# Fitting a nanobody to a phenylalanyl-tRNA synthetase surface

How does a binder cover exposed hydrophobic side chains while satisfying the charges and backbone groups between them? This site on the beta subunit of Microbacterium phenylalanyl-tRNA synthetase poses that problem, with tryptophans, prolines and leucines set among arginines and acidic residues. Every structure and binding outcome here is a computational estimate, not a measurement.

Target sequence: MHWRRWRSQARTRIAATGPLQSLTIAELRLSEQPLTIDPHPHRRVRAWVRFGETPARVEAIVARWTPDAVGIRFTIGGASHRCWVWLGAVETI

Starting nanobody: EVQLVESGGGVVQPGGSLRLSCAASGFTFSTYLVYWYRQAAGIERELIASILIKGRKYYVKSVKGRFTISRDNSENTMYLQMNSLRAEDTGLYYCATRKFDFRSIPTDAHWGQGTLVTVSS

Here is the predicted structure of the unmutated complex.
């Protein structure tokens, strides 16, 4: 029971260490590859994200994707976050 | 049946080099995304390198400039060249693949069983 609260507190502290990183427009190359948008985002994944240079493992919802990248949404300590990560940074739950 | 077998792990001193191999069978990896992950003790495995669509390469900052991912199409094998190894590179190294699929993402991943790299003096 308390281990889940401890992990939530750790993620909150990591989220305060710097700005959430996201793949850039140049990395996404949206004009050169298809973009798929989920009209009803529901697929849960575990994802590696970075706050500043600090990695964090989060549970997120997939909202959109390209052949090699995933746009995700997640919350930490009640705060909402959105970013793009490489497909290899996510695993299904 | 898709199968991945990692090899090339071992014990090495700091500053040394190792070359990991990931041999694939049951598929041709040119139609798959291919990855290297590492898992240090007490941590979930982390993506460290990949070959993306159209052959673009990605590395996490902690290994960029020291590690090189590559593949040999004639042998259906992917490699990770690891140079300037540090103690924090110690861990179990996995290769993995995913079939690209527009309809259902993320797709199922296929994993090897891992090869151990130990960096110690």
């Amino acid at each position: 029971m308390h281990w889940r609260r401890w992990r939530s507190q750790a993620r909150t502290r990591i989220a305060a260490t710097g700005p959430l990183q996201s793949l850039t427009i140049a990395e996404l190359r949206l004009s050169e590859q298809p973009l798929t948008i989920d009209p009803h985002p529901h697929r849960r994944v575990r994802a590696w994200v970075r706050f500043g240079e600090t990695p964090a493992r989060v549970e997120a919802i997939v909202a959109r994707w390209t052949p090699d990248a995933v746009g995700i949404r997640f919350t930490i300590g009640g705060a909402s976050h959105r970013c793009w990560v490489w497909l290899g940074a996510v695993e299904t739950i | 049946e898709v199968q991945l077998v990692e090899s090339g792990g071992g014990v090495v001193q700091p500053g040394g080099s190792l070359r990991l191999s990931c041999a694939a069978s049951g598929f041709t990896f040119s139609t798959y995304l291919v990855y290297w992950y590492r898992q240090a003790a007490g941590i979930e495995r982390e993506l460290i390198a990949s070959i993306l669509i159209k052959g673009r390469k990605y590395y996490v900052k902690s290994v960029k400039g020291r590690f090189t991912i590559s593949r040999d199409n004639s042998e259906n094998t992917m490699y990770l060249q690891m140079n300037s190894l540090r103690a924090e590179d110690t861990g179990l190294y996995y290769c993995a693949t995913r079939k690209f699929d527009f309809r259902s993402i993320p797709t199922d991943a296929h994993w090897g069983q891992g090869t151990l790299v130990t960096v110690s003096s």

Numbering is sequential along each chain and follows no antibody scheme. Each round mutates the incumbent, the best binder so far, and is judged against it.

## CDR2 and CDR3 around target Pro67 and Leu87

Round 1 puts tyrosine in place of Ile53, which rests on target Pro67 and Asp68, and glycine in place of Ile105, which lies against target Val62 and Trp65. The predicted verdict is beneficial, and both mutations carry forward.

Tyr53 meets target Gln33 and Pro67 and makes a backbone hydrogen bond to target Asp68. Gly105 makes little contact, but binder Ser104 and Pro106 gain backbone hydrogen bonds to target Arg43, and binder Asp108 bonds to target Thr92, although two salt bridges disappear elsewhere. Glycine may let CDR3 settle closer, but neither mutation can be credited alone.

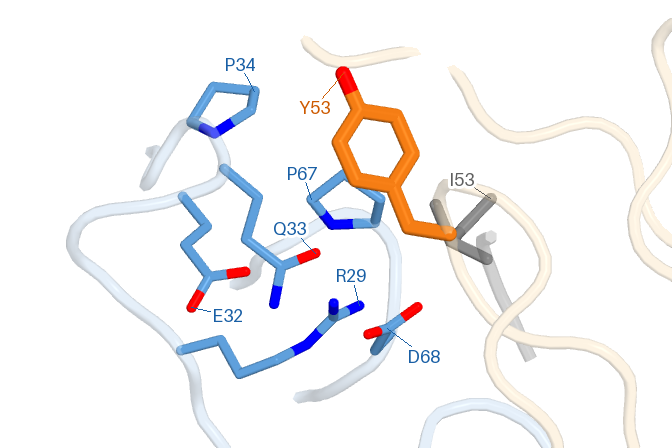
Tyrosine (orange, new) in place of Ile53 (gray, old), with target Gln33, Pro67 and Asp68 in blue. In every panel, a dashed line is a polar contact in that particular model; a bond that most other predictions lack is treated as absent in the text.

Round 2 tries phenylalanine in place of Arg98, which hydrogen-bonds to the backbone of target Leu87 and Val90, and tryptophan in place of Asp101, which grazes target Trp65. Predicted affinity is severely compromised. Phe98 lies against target Leu87 and Gly88, Trp101 adds no real contact, and salt bridges to target Arg57 and Glu91 vanish. A likely cost is that the phenyl ring cannot replace arginine's hydrogen bonds.

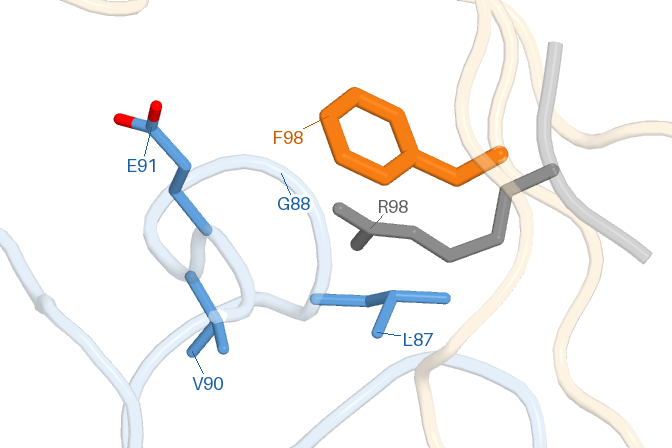
Phenylalanine in place of Arg98, with target Leu87, Gly88 and Val90.

Round 3 puts serine in place of Lys54, which only brushes target Glu32. Modelled binding shows a gain over the incumbent, so serine stays. Ser54 hydrogen-bonds to target Asp68 through both backbone and side chain, and binder Lys61 regains its salt bridge with target Glu53. A short hydroxyl side chain probably suits the nearby carboxylate better than a long lysine.

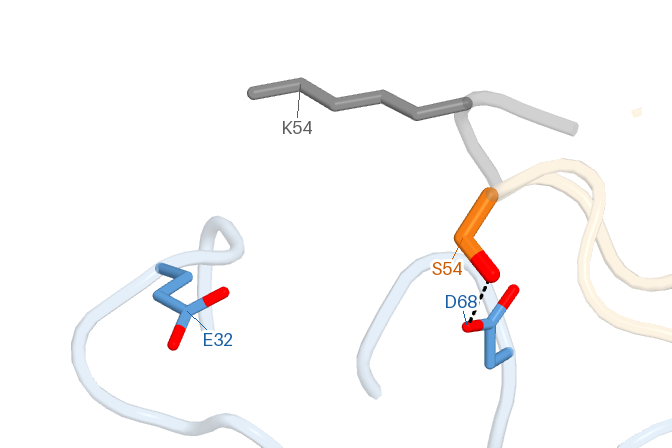
Serine in place of Lys54, with target Glu32 and Asp68.

Round 4 tests tyrosine in place of Phe100, which leans on target Pro67. The computed verdict is inconsequential, and phenylalanine remains. Tyrosine keeps the same contact, so its hydroxyl apparently finds nothing useful to do.

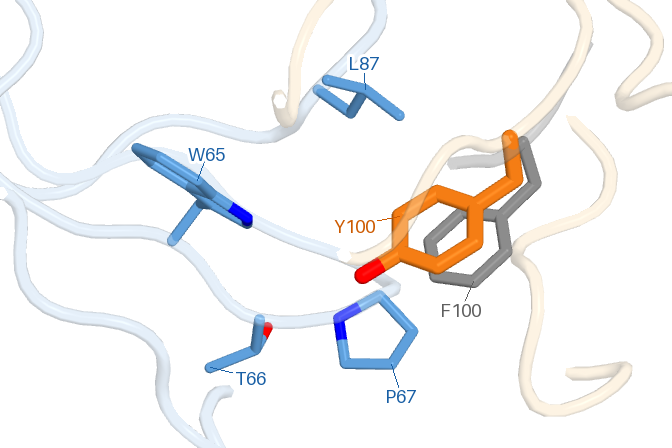
Tyrosine in place of Phe100, with target Trp65, Thr66 and Pro67.

Round 5 combines valine in place of Tyr53, which contacts target Pro67 and Asp68, with leucine in place of Pro106, which bonds to target Arg43 and nestles among target Val62, Val70, Leu87 and Val90. Expected affinity is severely compromised. No reliable bound arrangement emerges, so new contacts cannot be read. Leucine may fit poorly where the compact proline sits, though valine could contribute.

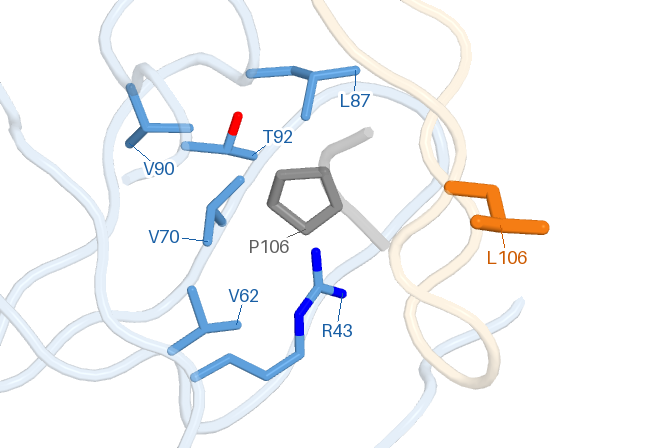
Leucine in place of Pro106, overlaid on the earlier design's pose, with target Val62, Val70, Leu87 and Val90.

Round 6 puts leucine in place of Arg103, which skims target Trp65. Predicted binding is on a par with the incumbent, which is retained. Leucine is equally peripheral, suggesting that this side chain contributes little.

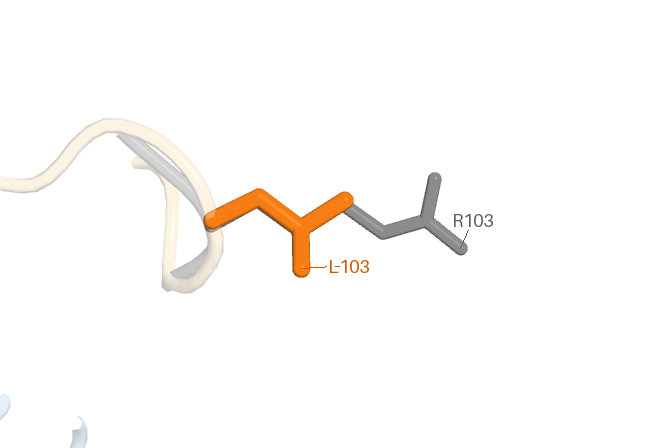
Leucine in place of Arg103, with no target residue near enough to draw.

## The surface around target Trp86 and Gly88

Round 7 pairs serine in place of Tyr35, which covers target Gly88, with valine in place of Tyr53, the partner of target Pro67 and Asp68. The predicted verdict is strongly detrimental. Val53 preserves those contacts, whereas Ser35 scarcely reaches the target glycine. Glycine leaves its backbone open to a flat ring, so losing that cover is a plausible cause, though the pairing leaves it unproven.

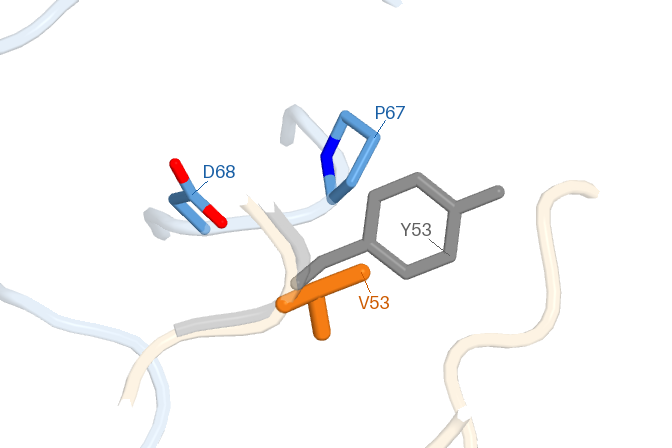
Valine in place of Tyr53, with target Pro67 and Asp68.

Round 8 tries tyrosine in place of Leu52, which touches target Asp68 and Trp86, and lysine in place of Phe102, which rests on target Pro34 and Pro67 and bonds through its backbone to target Trp65. Computed affinity is badly compromised.

Tyr52 additionally reaches target Leu87 and Gly88, but binder Tyr53 and Ser54 lose their backbone bonds to target Asp68. Lys102 keeps the backbone bond and loses the proline packing. The bulkier tyrosine may displace CDR2, a reminder to check what a new contact costs its neighbours.

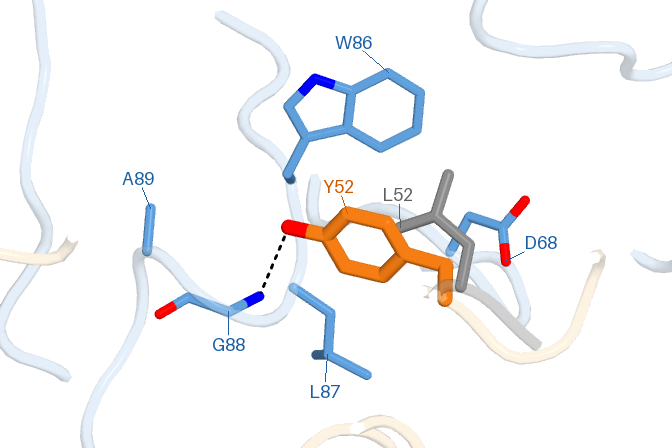
Tyrosine in place of Leu52, with target Asp68, Trp86, Leu87 and Gly88.

## From target Arg43 to Glu91

Round 9 puts lysine in place of Arg98, the donor to the backbone of target Leu87 and Val90, and arginine in place of Ser104, whose backbone bonds to target Arg43. Modelled binding shows parity with the incumbent, and neither mutation is kept. These hydrogen bonds all survive, probably because lysine is also a donor and position 104 works through its main chain.

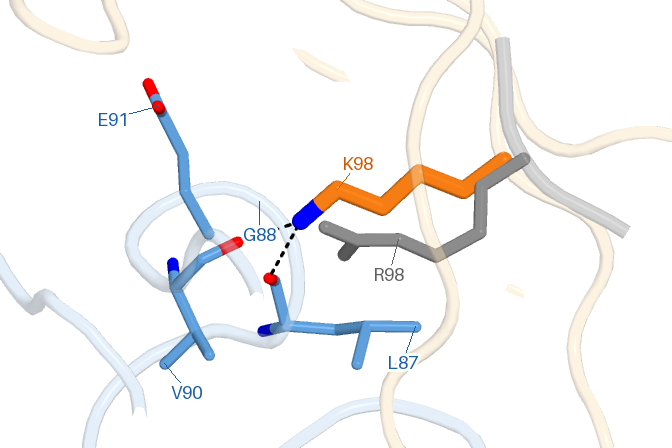
Lysine in place of Arg98, with target Leu87 and Val90.

Round 10 brings glutamate in place of Ser104, beside target Arg43, and phenylalanine in place of Ala109, which has no lasting target contact. The computed verdict is beneficial, and both join the incumbent. Glu104 keeps the backbone bond, while Phe109 settles against target Gly88 and Glu91. Framework salt bridges to target Arg46 and Glu91 are lost. The added ring is the likelier source of the gain, but it is not tested alone.

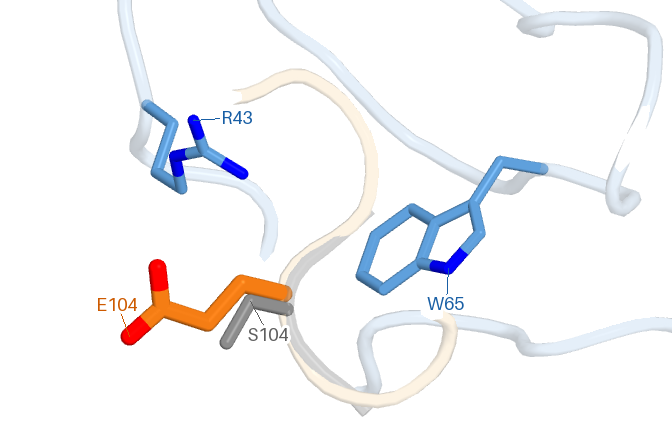
Glutamate in place of Ser104, with target Arg43 and Trp65.

Round 11 tests methionine in place of Leu52, against target Asp68 and Trp86, and leucine in place of Phe109, against target Gly88 and Glu91. Predicted affinity is compromised. Met52 keeps both partners, but Leu109 no longer reaches target Gly88. Reduced cover there may explain the loss, though methionine could share the blame.

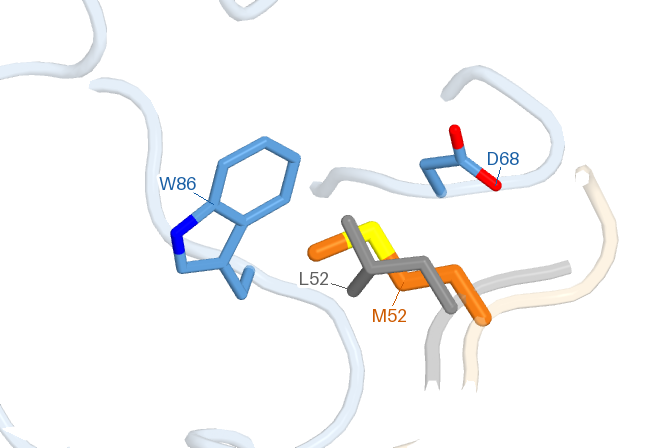
Methionine in place of Leu52, with target Asp68 and Trp86.

Round 12 puts serine in place of Gly105, which lightly touches target Arg43 and Trp65. Modelled binding shows a large loss relative to the incumbent. Serine only grazes the tryptophan, while binder Pro106 loses target Val70 and Val90, and binder Arg56 loses target Trp86. Glycine probably permits a loop shape that seats the proline, so a residue with little contact can still matter greatly.

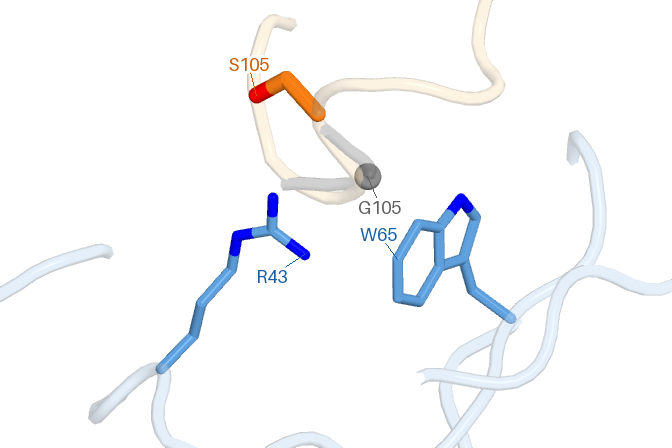
Serine in place of Gly105, with target Arg43 and Trp65.

## Contacts across the three CDRs

Round 13 combines threonine in place of Tyr35, over target Gly88, with aspartate in place of Gly105, near target Arg43 and Trp65. The predicted verdict is strongly detrimental. The nanobody cannot be placed with confidence. Losing the ring and restricting the loop may both contribute.

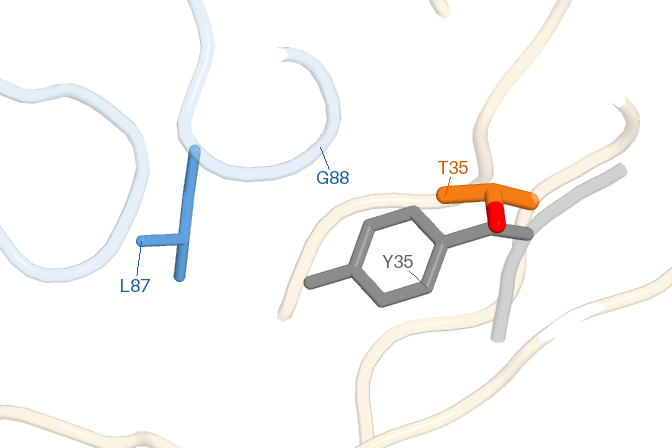
Threonine in place of Tyr35, with target Leu87 and Gly88.

Round 14 tries lysine in place of Tyr35, on target Gly88, and aspartate in place of Arg56. That arginine forms a salt bridge with target Asp68, bonds to the backbone of target Glu27, and lies against target Trp86 and the like-charged target Arg29. Expected affinity is severely compromised. With no dependable pose, the cause is uncertain, but aspartate could repel target Asp68 while lysine removes the aromatic cover.

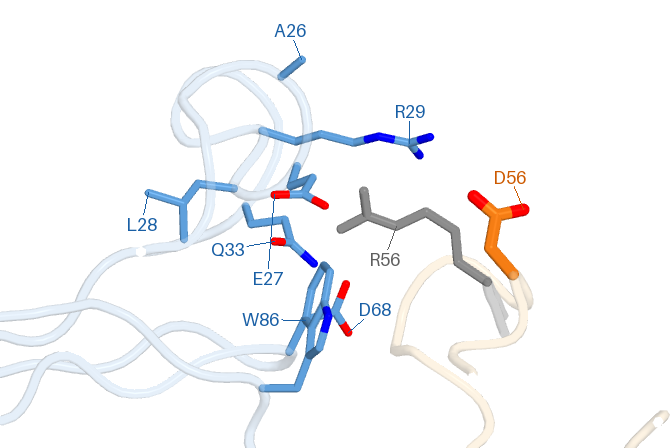
Aspartate in place of Arg56, overlaid on the earlier design's pose, with target Glu27, Arg29, Asp68 and Trp86.

Round 15 puts proline in place of Phe102, which now touches target Pro34, Thr36 and Pro67. Computed binding is level with the incumbent, which stands. The packing disappears, but the backbone hydrogen bond to target Trp65 persists. Either the ring matters little or proline's rigidity may compensate for it.

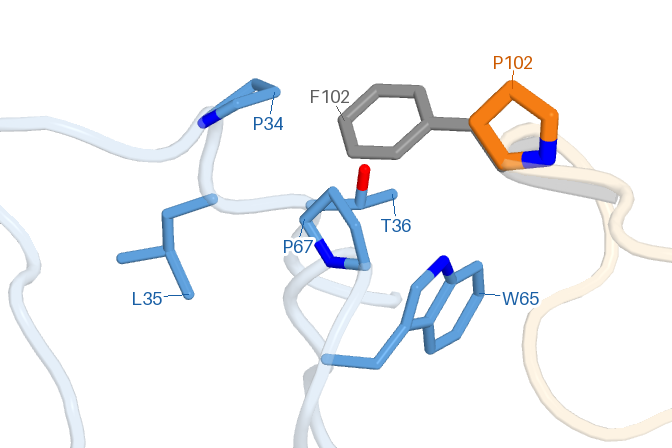
Proline in place of Phe102, with target Pro34, Thr36, Trp65 and Pro67.

Round 16 tests phenylalanine in place of Tyr35, the ring on target Gly88. The predicted verdict is detrimental. Phe35 still covers the glycine, while binder Glu44 loses target Trp48 and binder Phe100 gains target Thr66. The hydroxyl seems to help, but the contacts do not show how.

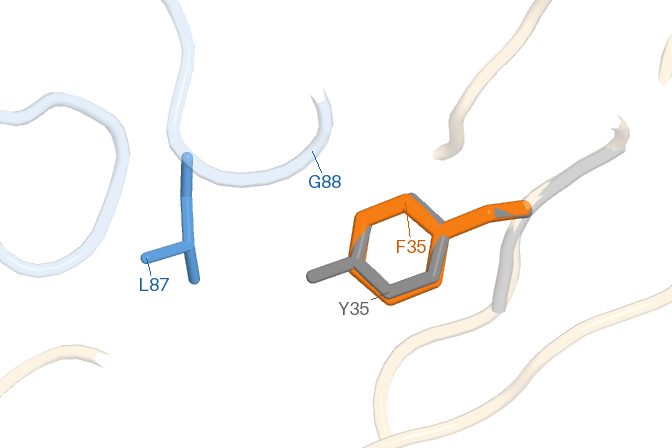
Phenylalanine in place of Tyr35, with target Leu87 and Gly88.

## The whole interface

The best design is the incumbent from round 10, carrying Tyr53, Ser54, Glu104, Gly105 and Phe109. It is predicted to bind far better than the starting nanobody, with a confidently modelled interface.

Final sequence: EVQLVESGGGVVQPGGSLRLSCAASGFTFSTYLVYWYRQAAGIERELIASILYSGRKYYVKSVKGRFTISRDNSENTMYLQMNSLRAEDTGLYYCATRKFDFREGPTDFHWGQGTLVTVSS

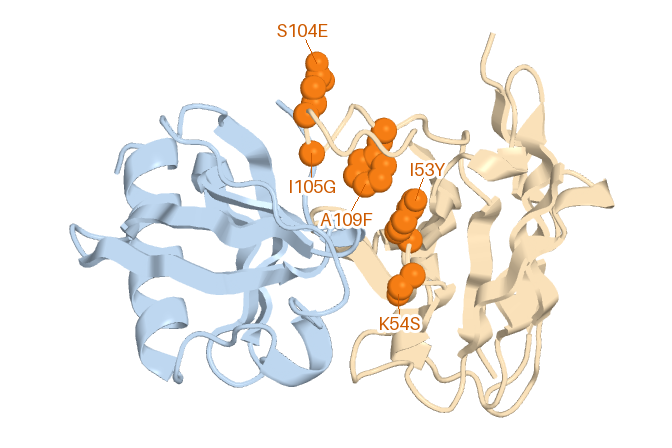
The final complex, with the target pale blue, the binder pale orange and side chains changed from the start as orange spheres.

The predictions favor aromatic cover for target Gly88, from binder Tyr35 and probably Phe109. Around target Asp68, they favor the binder's Leu52 for packing, Tyr53 and Ser54 for hydrogen bonds, and Arg56 for opposite charge. In CDR3, they favor arginine or lysine at 98 to bond with the target backbone, and Gly105 followed by Pro106 to fit the hydrophobic patch around target Val70 and Val90. Binder positions 100, 102, 103 and 104 tolerate at least some substitutions.

The predictions argue against replacing the binder's Tyr35, even with phenylalanine, or adding a side chain at 105. Less certainly, because the evidence comes from paired mutations, they also disfavor extra bulk at binder position 52, an acid at 56, and a side chain at 98 that cannot donate hydrogen bonds.